A tryptophan close to the end of the chain is the most distinctive residue of this site, a broad aromatic surface on a helix that also carries isoleucine and lysine. The target is the UPF0235 protein Thena_0803, a bacterial protein, and the binder is a three-helix miniprotein. All structures and effects described here are outputs of a structure prediction model judging the interface; none has been tested in the laboratory.

Target sequence: MDYKIELKVTPNAKKESIEIKDGKIYCKVSAPPEDGKANRRVIELISEFFDCKRKDVEIFSGEKSKNKILLIKSENIFKKIKGWEQ
Starting binder sequence: SVAEQTAEIRELFRILIARHRRIRREVRREGRLSRELARAYRQFERDMRQGSAKLRRLFREGAPPEEQMAVAVLIFASQIAFKQTLREARRRA

The tryptophan is Trp84 of the target. Near it lie Phe78, Ile81 and Lys82, and beyond them a greasy patch formed by Phe49, Phe50, Ile18 and Ile20. In the starting model, helix 1 of the binder lay along the first group through Leu12, Ile15, Leu16 and Arg19. Helix 3 covered much of the patch with Phe76, Ala77, Ile80 and Ala81, while Leu74 met Gly23 and Ile25. Helix 2 contributed less: Gln43 touched Lys21, and the side chain of Asp47 hydrogen-bonded to the backbone of Asp22.

## Variant 1: position 76

Leucine in place of Phe76, in helix 3, gave a predicted gain and became the working design. The phenylalanine had touched the target's Phe50, Lys80, Ile81 and Trp84. Leucine kept Phe50 and Ile81, gave up Lys80 and Trp84, and met Phe78. A smaller, purely aliphatic side chain probably suits this hydrophobic spot better, even though Arg19 lost its hydrogen bond to the backbone of Ile81.

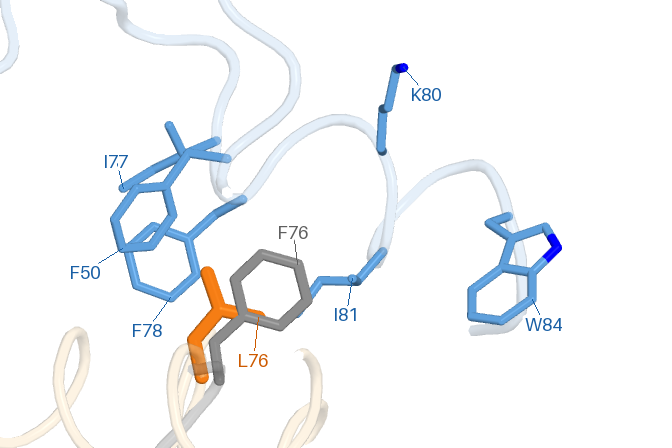
Leucine in place of Phe76 (old side chain gray, new one orange), with target residues Phe50, Phe78, Ile81 and Trp84 among those in blue. Only one of the repeated predictions is pictured each time, with dashes for its possible hydrogen bonds; the text counts only contacts that most of the models share.

## Variant 2: position 16

Glutamate in place of Leu16, in helix 1, brought no predicted change, and the working design stood. Leu16 had no steady contact with the target at this stage; glutamate rested against Phe78. Nearby, Ile15 lost Ile81 and Lys82, while Ile23 gained Trp84. The indifference probably reflects how little the original leucine was contributing.

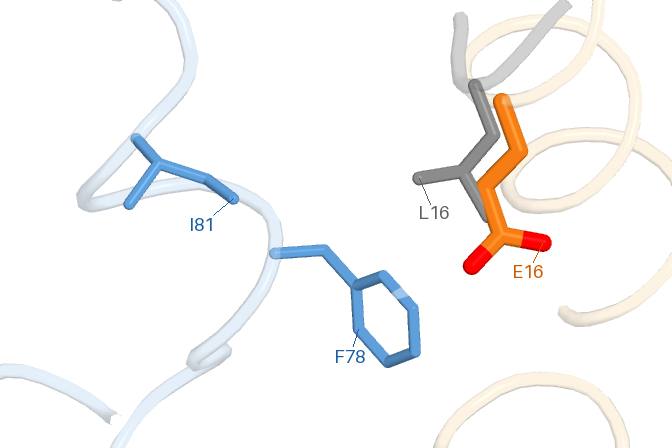
Glutamate in place of Leu16, near target residues Phe78 and Ile81.

## Variant 3: position 50

With tyrosine in place of Gln50, in helix 2, the prediction was level with the working design, which was kept. The glutamine had only grazed the target's Asp22, and the tyrosine settled against Gly23 instead. Glycine has no side chain to offer an aromatic ring, which may be why the added bulk earned nothing.

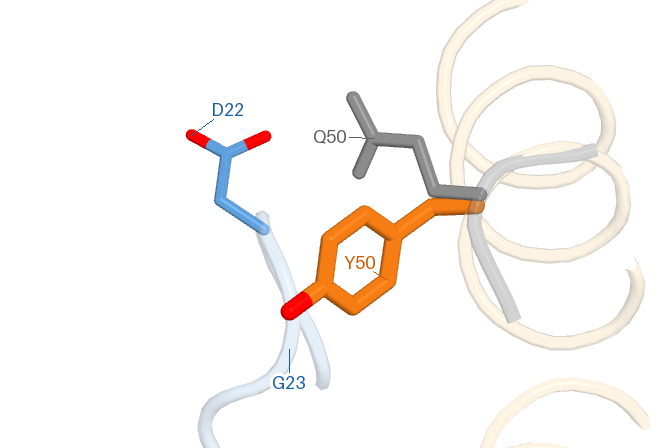
Tyrosine in place of Gln50, near target residues Asp22 and Gly23.

## Variant 4: positions 72 and 77

Two helix 3 substitutions, aspartate in place of Ala72 and leucine in place of Ala77, together produced a large predicted loss and were dropped. Ala77 had sat against Ile20, Phe49 and Phe50. In the new model the binder took a different pose: Leu77 met Ile77, Phe78 and Ile81, and Asp72 lay against Ile20. A charge beside isoleucine is unfavorable, and leucine is bulkier than alanine, but the pair cannot be separated.

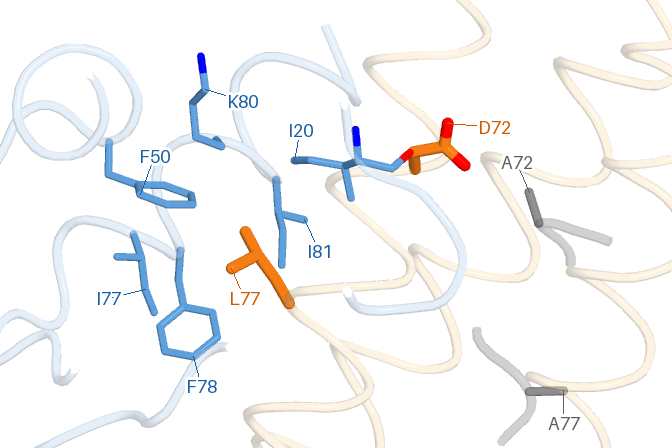
Leucine in place of Ala77 and aspartate in place of Ala72, with the old binder laid onto the new pose, near target residues including Ile20, Phe50, Phe78 and Ile81.

## Variant 5: position 81

Threonine in place of Ala81, late in helix 3, caused a large predicted loss, so the working design was retained. The alanine had lain snugly on Phe49; threonine made only slight contact with Ile18, Ile20 and Phe49. Its extra size and its polar hydroxyl both seem poorly matched to such a hydrophobic place.

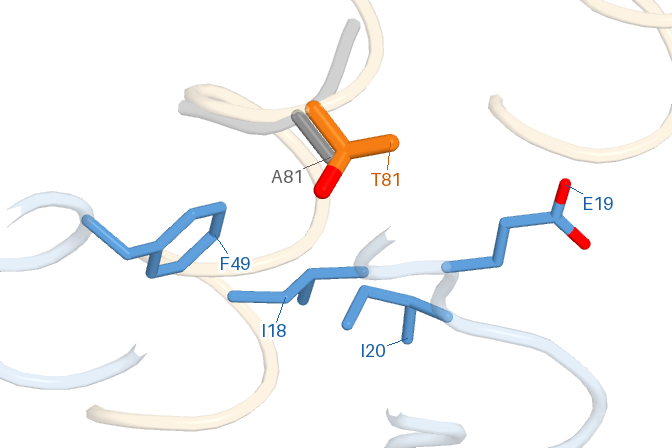
Threonine in place of Ala81, near target residues Ile18, Glu19, Ile20 and Phe49.

## Variant 6: positions 78 and 80

Aspartate in place of Ser78 and leucine in place of Ile80, both in helix 3, led to a predicted loss and were not carried forward. Leu80 kept the contacts of Ile80 with Phe49 and Phe50. Asp78 pressed on Ile20, which the serine had only brushed. The charge against a greasy isoleucine is the likelier problem, though the two substitutions were never tested apart.

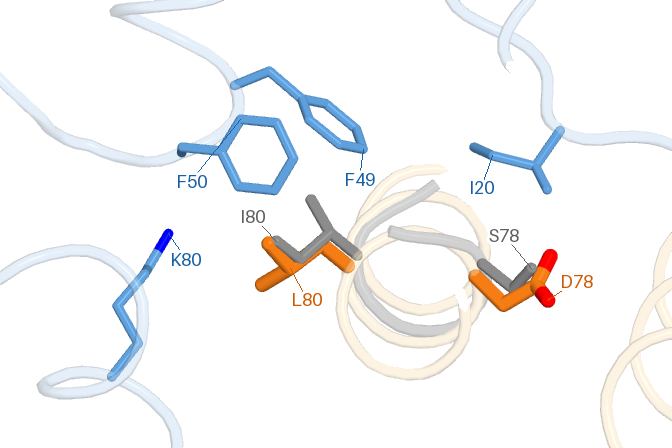
Leucine in place of Ile80 and aspartate in place of Ser78, near target residues Ile20, Phe49, Phe50 and Lys80.

## Variant 7: positions 16 and 69

Phenylalanine in place of both Leu16, in helix 1, and Met69, at the start of helix 3, left the prediction essentially unchanged, and the working design remained. Phe16 gained contact with Ile81. Phe69 held on to Tyr3 and Phe78 but released Met1. One hydrophobic side chain replaced another at each position, which fits the flat result.

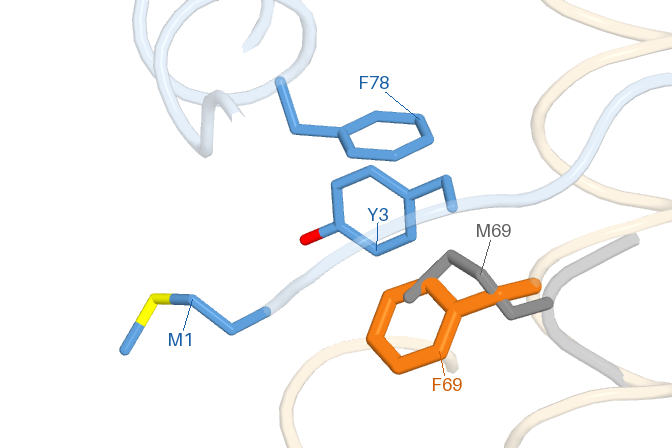
Phenylalanine in place of Met69, near target residues Met1, Tyr3 and Phe78.

## Variant 8: position 81

Valine in place of Ala81 was a predicted loss, and alanine stayed. Valine kept Phe49 and added Ile20, so the contact grew while the prediction worsened. Because valine is hydrophobic, polarity cannot be the cause here; its size probably is.

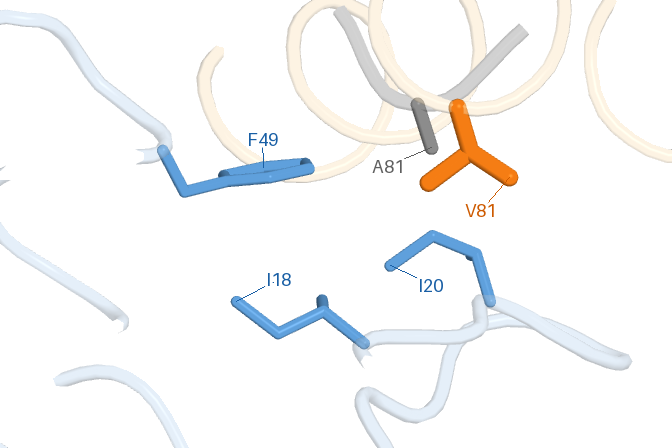
Valine in place of Ala81, near target residues Ile18, Ile20 and Phe49.

## Variant 9: positions 24 and 83

Glutamate in place of Arg24, in helix 1, and methionine in place of Lys83, in helix 3, together gave a predicted gain and formed the new working design. Neither position had steady contact with the target before or after. Elsewhere, Leu16 now met Phe78 and Arg22 met Trp84. The direct contacts do not explain the gain, and neither substitution can be credited alone.

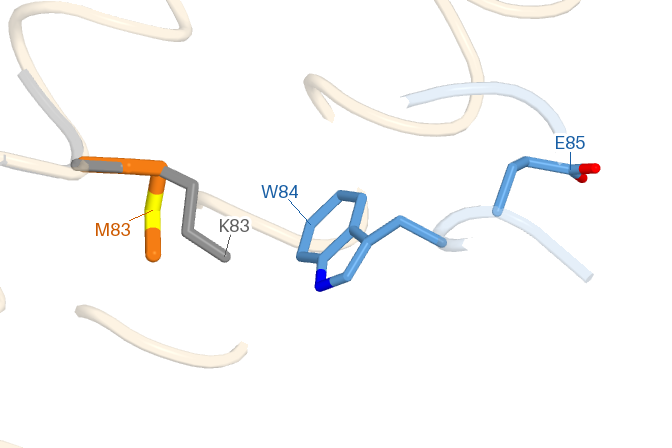
Methionine in place of Lys83, near target residues Trp84 and Glu85.

## Variant 10: positions 19 and 72

Phenylalanine in place of Arg19, in helix 1, and tyrosine in place of Ala72, in helix 3, brought a large predicted loss and were set aside. Phe19 kept Ile81 and Trp84 and added Glu85, whereas Tyr72 had no steady contact. Leu16 lost Phe78, and Arg22 exchanged its packing against Trp84 for a hydrogen bond to the backbone of Gln86. The contacts do not show which substitution did the harm.

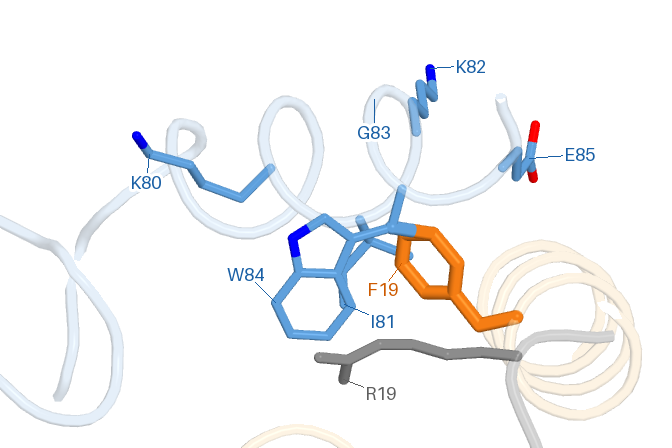
Phenylalanine in place of Arg19, near target residues including Ile81, Trp84 and Glu85.

## Variant 11: positions 18 and 19

Asparagine in place of Ala18 and tyrosine in place of Arg19, neighbors in helix 1, made no predicted difference, and the working design was unchanged. Tyr19 held the same partners as the arginine, Ile81 and Trp84, and Asn18 just reached Glu85. An aromatic ring can lie against tryptophan much as arginine's long side chain does, a plausible reason for the tie. Asp47 lost its hydrogen bond to Asp22 without a visible penalty.

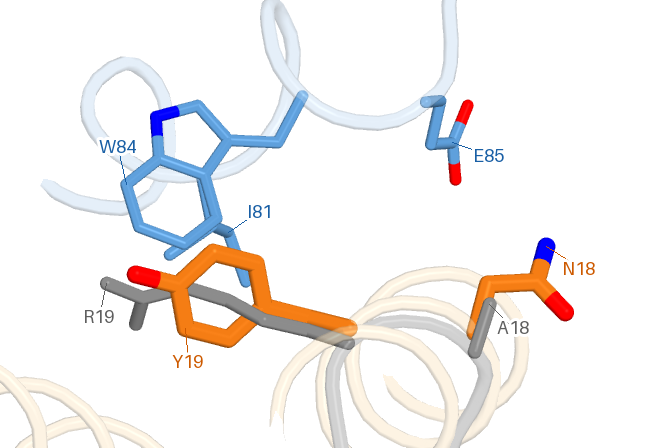
Tyrosine in place of Arg19 and asparagine in place of Ala18, near target residues Ile81, Trp84 and Glu85.

## Variant 12: positions 77 and 80

Phenylalanine in place of Ala77 and valine in place of Ile80, both in helix 3, resulted in a large predicted loss and were rejected. Phe77 touched far more than the alanine had, adding Ile5, Ile18, Ile25 and Ile46 to Ile20, Phe49 and Phe50. Val80 kept Phe49 but traded Phe50 for Trp84. The large ring probably crowds a place that alanine fills neatly, though the valine may share the blame.

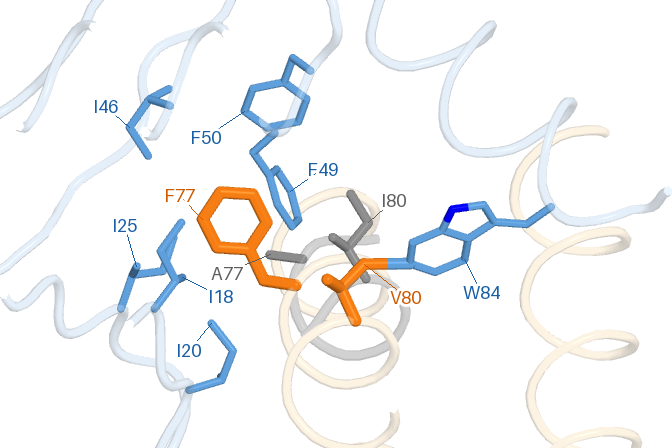
Phenylalanine in place of Ala77 and valine in place of Ile80, near target residues including Ile18, Ile20, Phe49, Phe50 and Trp84.

## Variant 13: positions 19 and 47

Tryptophan in place of Arg19, in helix 1, and proline in place of Asp47, in helix 2, ended in a large predicted loss, leaving the working design in place. Trp19 kept Trp84 but let go of Ile81. Pro47 moved against Ile20, and the hydrogen bond to the backbone of Asp22 disappeared. Proline has no polar side chain to restore that bond, but the share of each substitution is unknown.

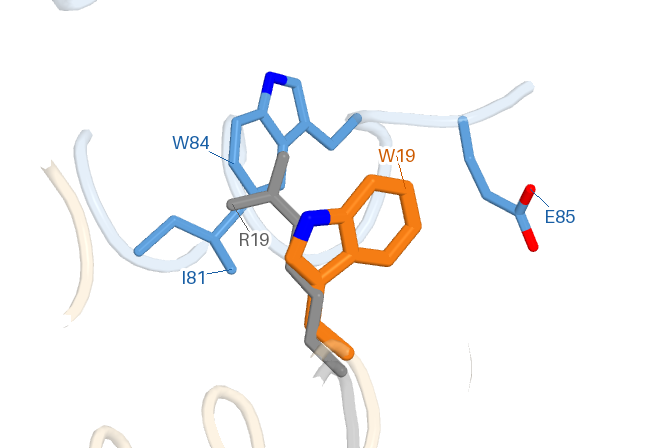
Tryptophan in place of Arg19, near target residues Ile81, Trp84 and Glu85.

## Variant 14: positions 12 and 81

Isoleucine in place of Leu12, in helix 1, combined with valine in place of Ala81, in helix 3, was a predicted loss and went no further. Ile12 kept Phe78 and added Lys82; Val81 still met Phe49. Asp47 lost its bond to Asp22, and Gln84 left Phe49. Extra bulk at position 81 is again a reasonable suspect, while the effect of Ile12 stays unresolved.

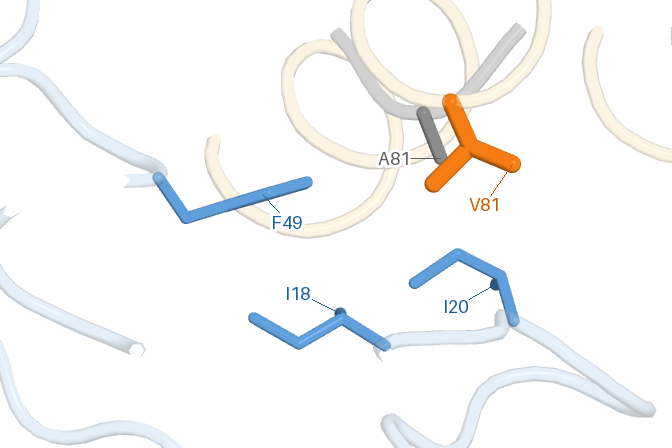
Valine in place of Ala81, near target residues Ile18, Ile20 and Phe49.

## Variant 15: position 74

Methionine in place of Leu74, in helix 3, gave a predicted loss, so leucine was kept. Methionine retained Gly23 and Ile25 and reached Ile20 and Lys24 as well, and Glu8 formed a salt bridge with Lys82. Against this, Arg19 and Arg22 both left Trp84. The longer, more flexible side chain may simply fit less well than leucine.

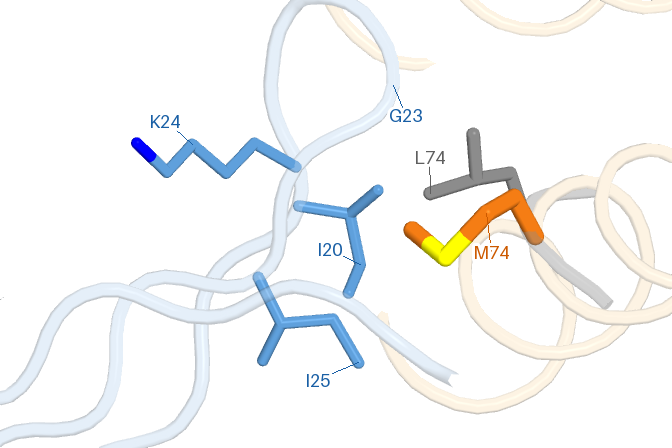
Methionine in place of Leu74, near target residues Ile20, Gly23, Lys24 and Ile25.

## Variant 16: positions 26 and 47

Tryptophan in place of Glu26, in helix 1, and glutamate in place of Asp47, in helix 2, came out even with the working design, which was not replaced. Trp26 made no steady contact. Glu47 kept the hydrogen bond to the backbone of Asp22, added one to that of Gly23, and touched Ile20 and Lys21. Keeping the acid probably preserved the role of this position, including its uneasy closeness to the like-charged Asp22.

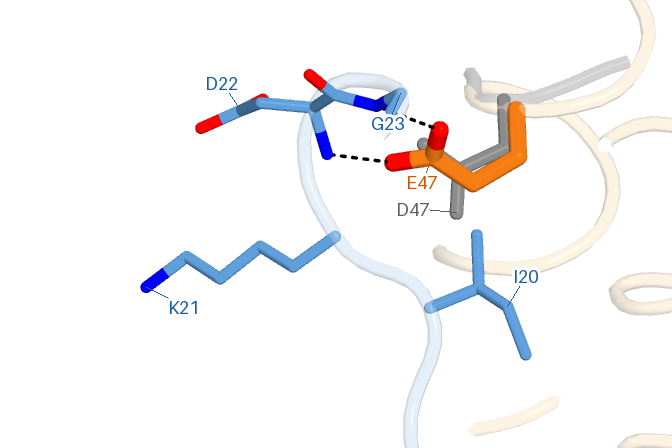
Glutamate in place of Asp47, near target residues Ile20, Lys21, Asp22 and Gly23.

## Variant 17: position 81

Leucine in place of Ala81 meant a large predicted loss, and the alanine was retained. Leucine reached Glu19 and Ile20 in addition to Phe49, yet Asp47 lost its bond to Asp22 and Val73 lost Ile77. The likely reason is size: leucine is much larger than the alanine that lay close on Phe49.

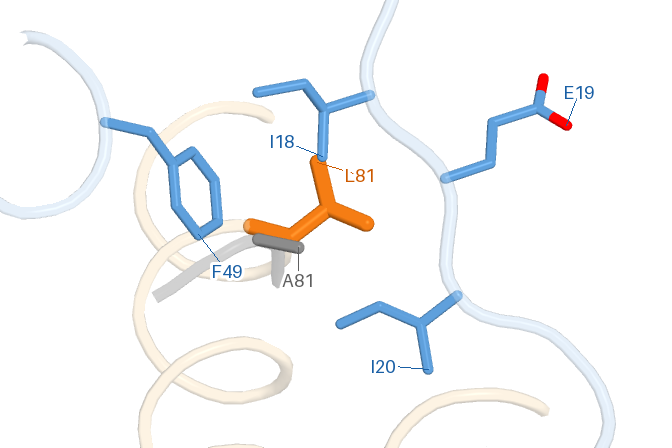
Leucine in place of Ala81, near target residues Ile18, Glu19, Ile20 and Phe49.

## Variant 18: positions 76 and 78

Methionine in place of Leu76 and asparagine in place of Ser78, both in helix 3, incurred a large predicted loss and were discarded. Met76 kept Phe50, Ile77 and Ile81 but exchanged Phe78 for Trp84. Asn78, like the serine, only skimmed Ile20. Leu16 and Arg22 also lost their partners, Phe78 and Trp84. The contacts do not separate the two effects.

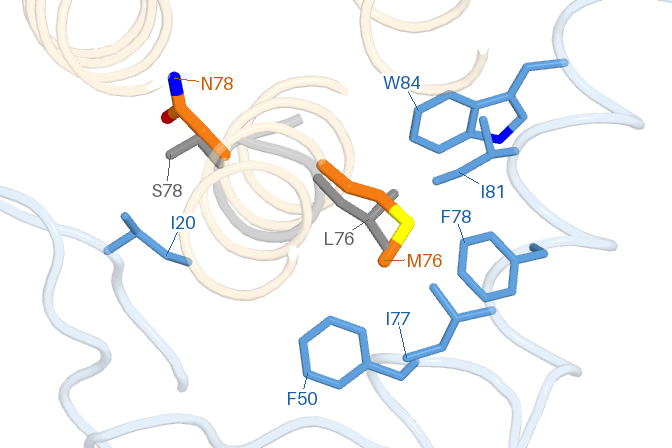
Methionine in place of Leu76 and asparagine in place of Ser78, near target residues including Ile20, Phe50, Phe78, Ile81 and Trp84.

## The final design and what the target wants

The best design was the one from variant 9, carrying Leu76, Glu24 and Met83. It was predicted to be better than the start, with a confidently modelled interface.

Final binder sequence: SVAEQTAEIRELFRILIARHRRIEREVRREGRLSRELARAYRQFERDMRQGSAKLRRLFREGAPPEEQMAVAVLILASQIAFMQTLREARRRA

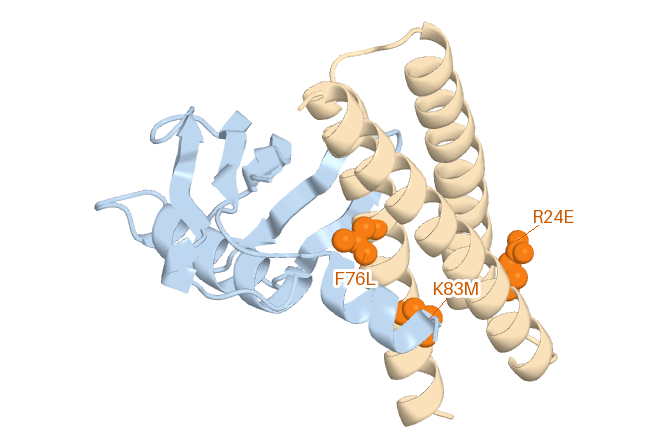
The whole final complex, target pale blue and binder pale orange, with side chains that differ from the start as orange spheres.

The predictions favor a hydrophobic helix 3 with closely matched sizes. Position 81, against Phe49, wants alanine: threonine, valine and leucine all fared worse. Position 77, against Ile20, Phe49 and Phe50, also appears to want alanine, though both larger residues were tried alongside other substitutions. Leucine is favored at 76, where it improved on phenylalanine, and at 74, where methionine was worse. Isoleucine at 80 is the safe choice, although its replacements were never tested alone.

In helix 1, position 19 should lie along Ile81 and Trp84. Arginine did so, and tyrosine was tolerated beside Asn18; phenylalanine and tryptophan appeared only in losing pairs. Position 47 in helix 2 suits an acid that can bond to the backbone near Asp22, but that bond was once lost at no predicted cost. Positions 16, 50 and 69 looked permissive.

What to avoid is extra bulk at 81 and probably at 77, and, more tentatively, a charge facing Ile20. More contact was not a reliable guide: several side chains touched more of the target and were still predicted to bind less well.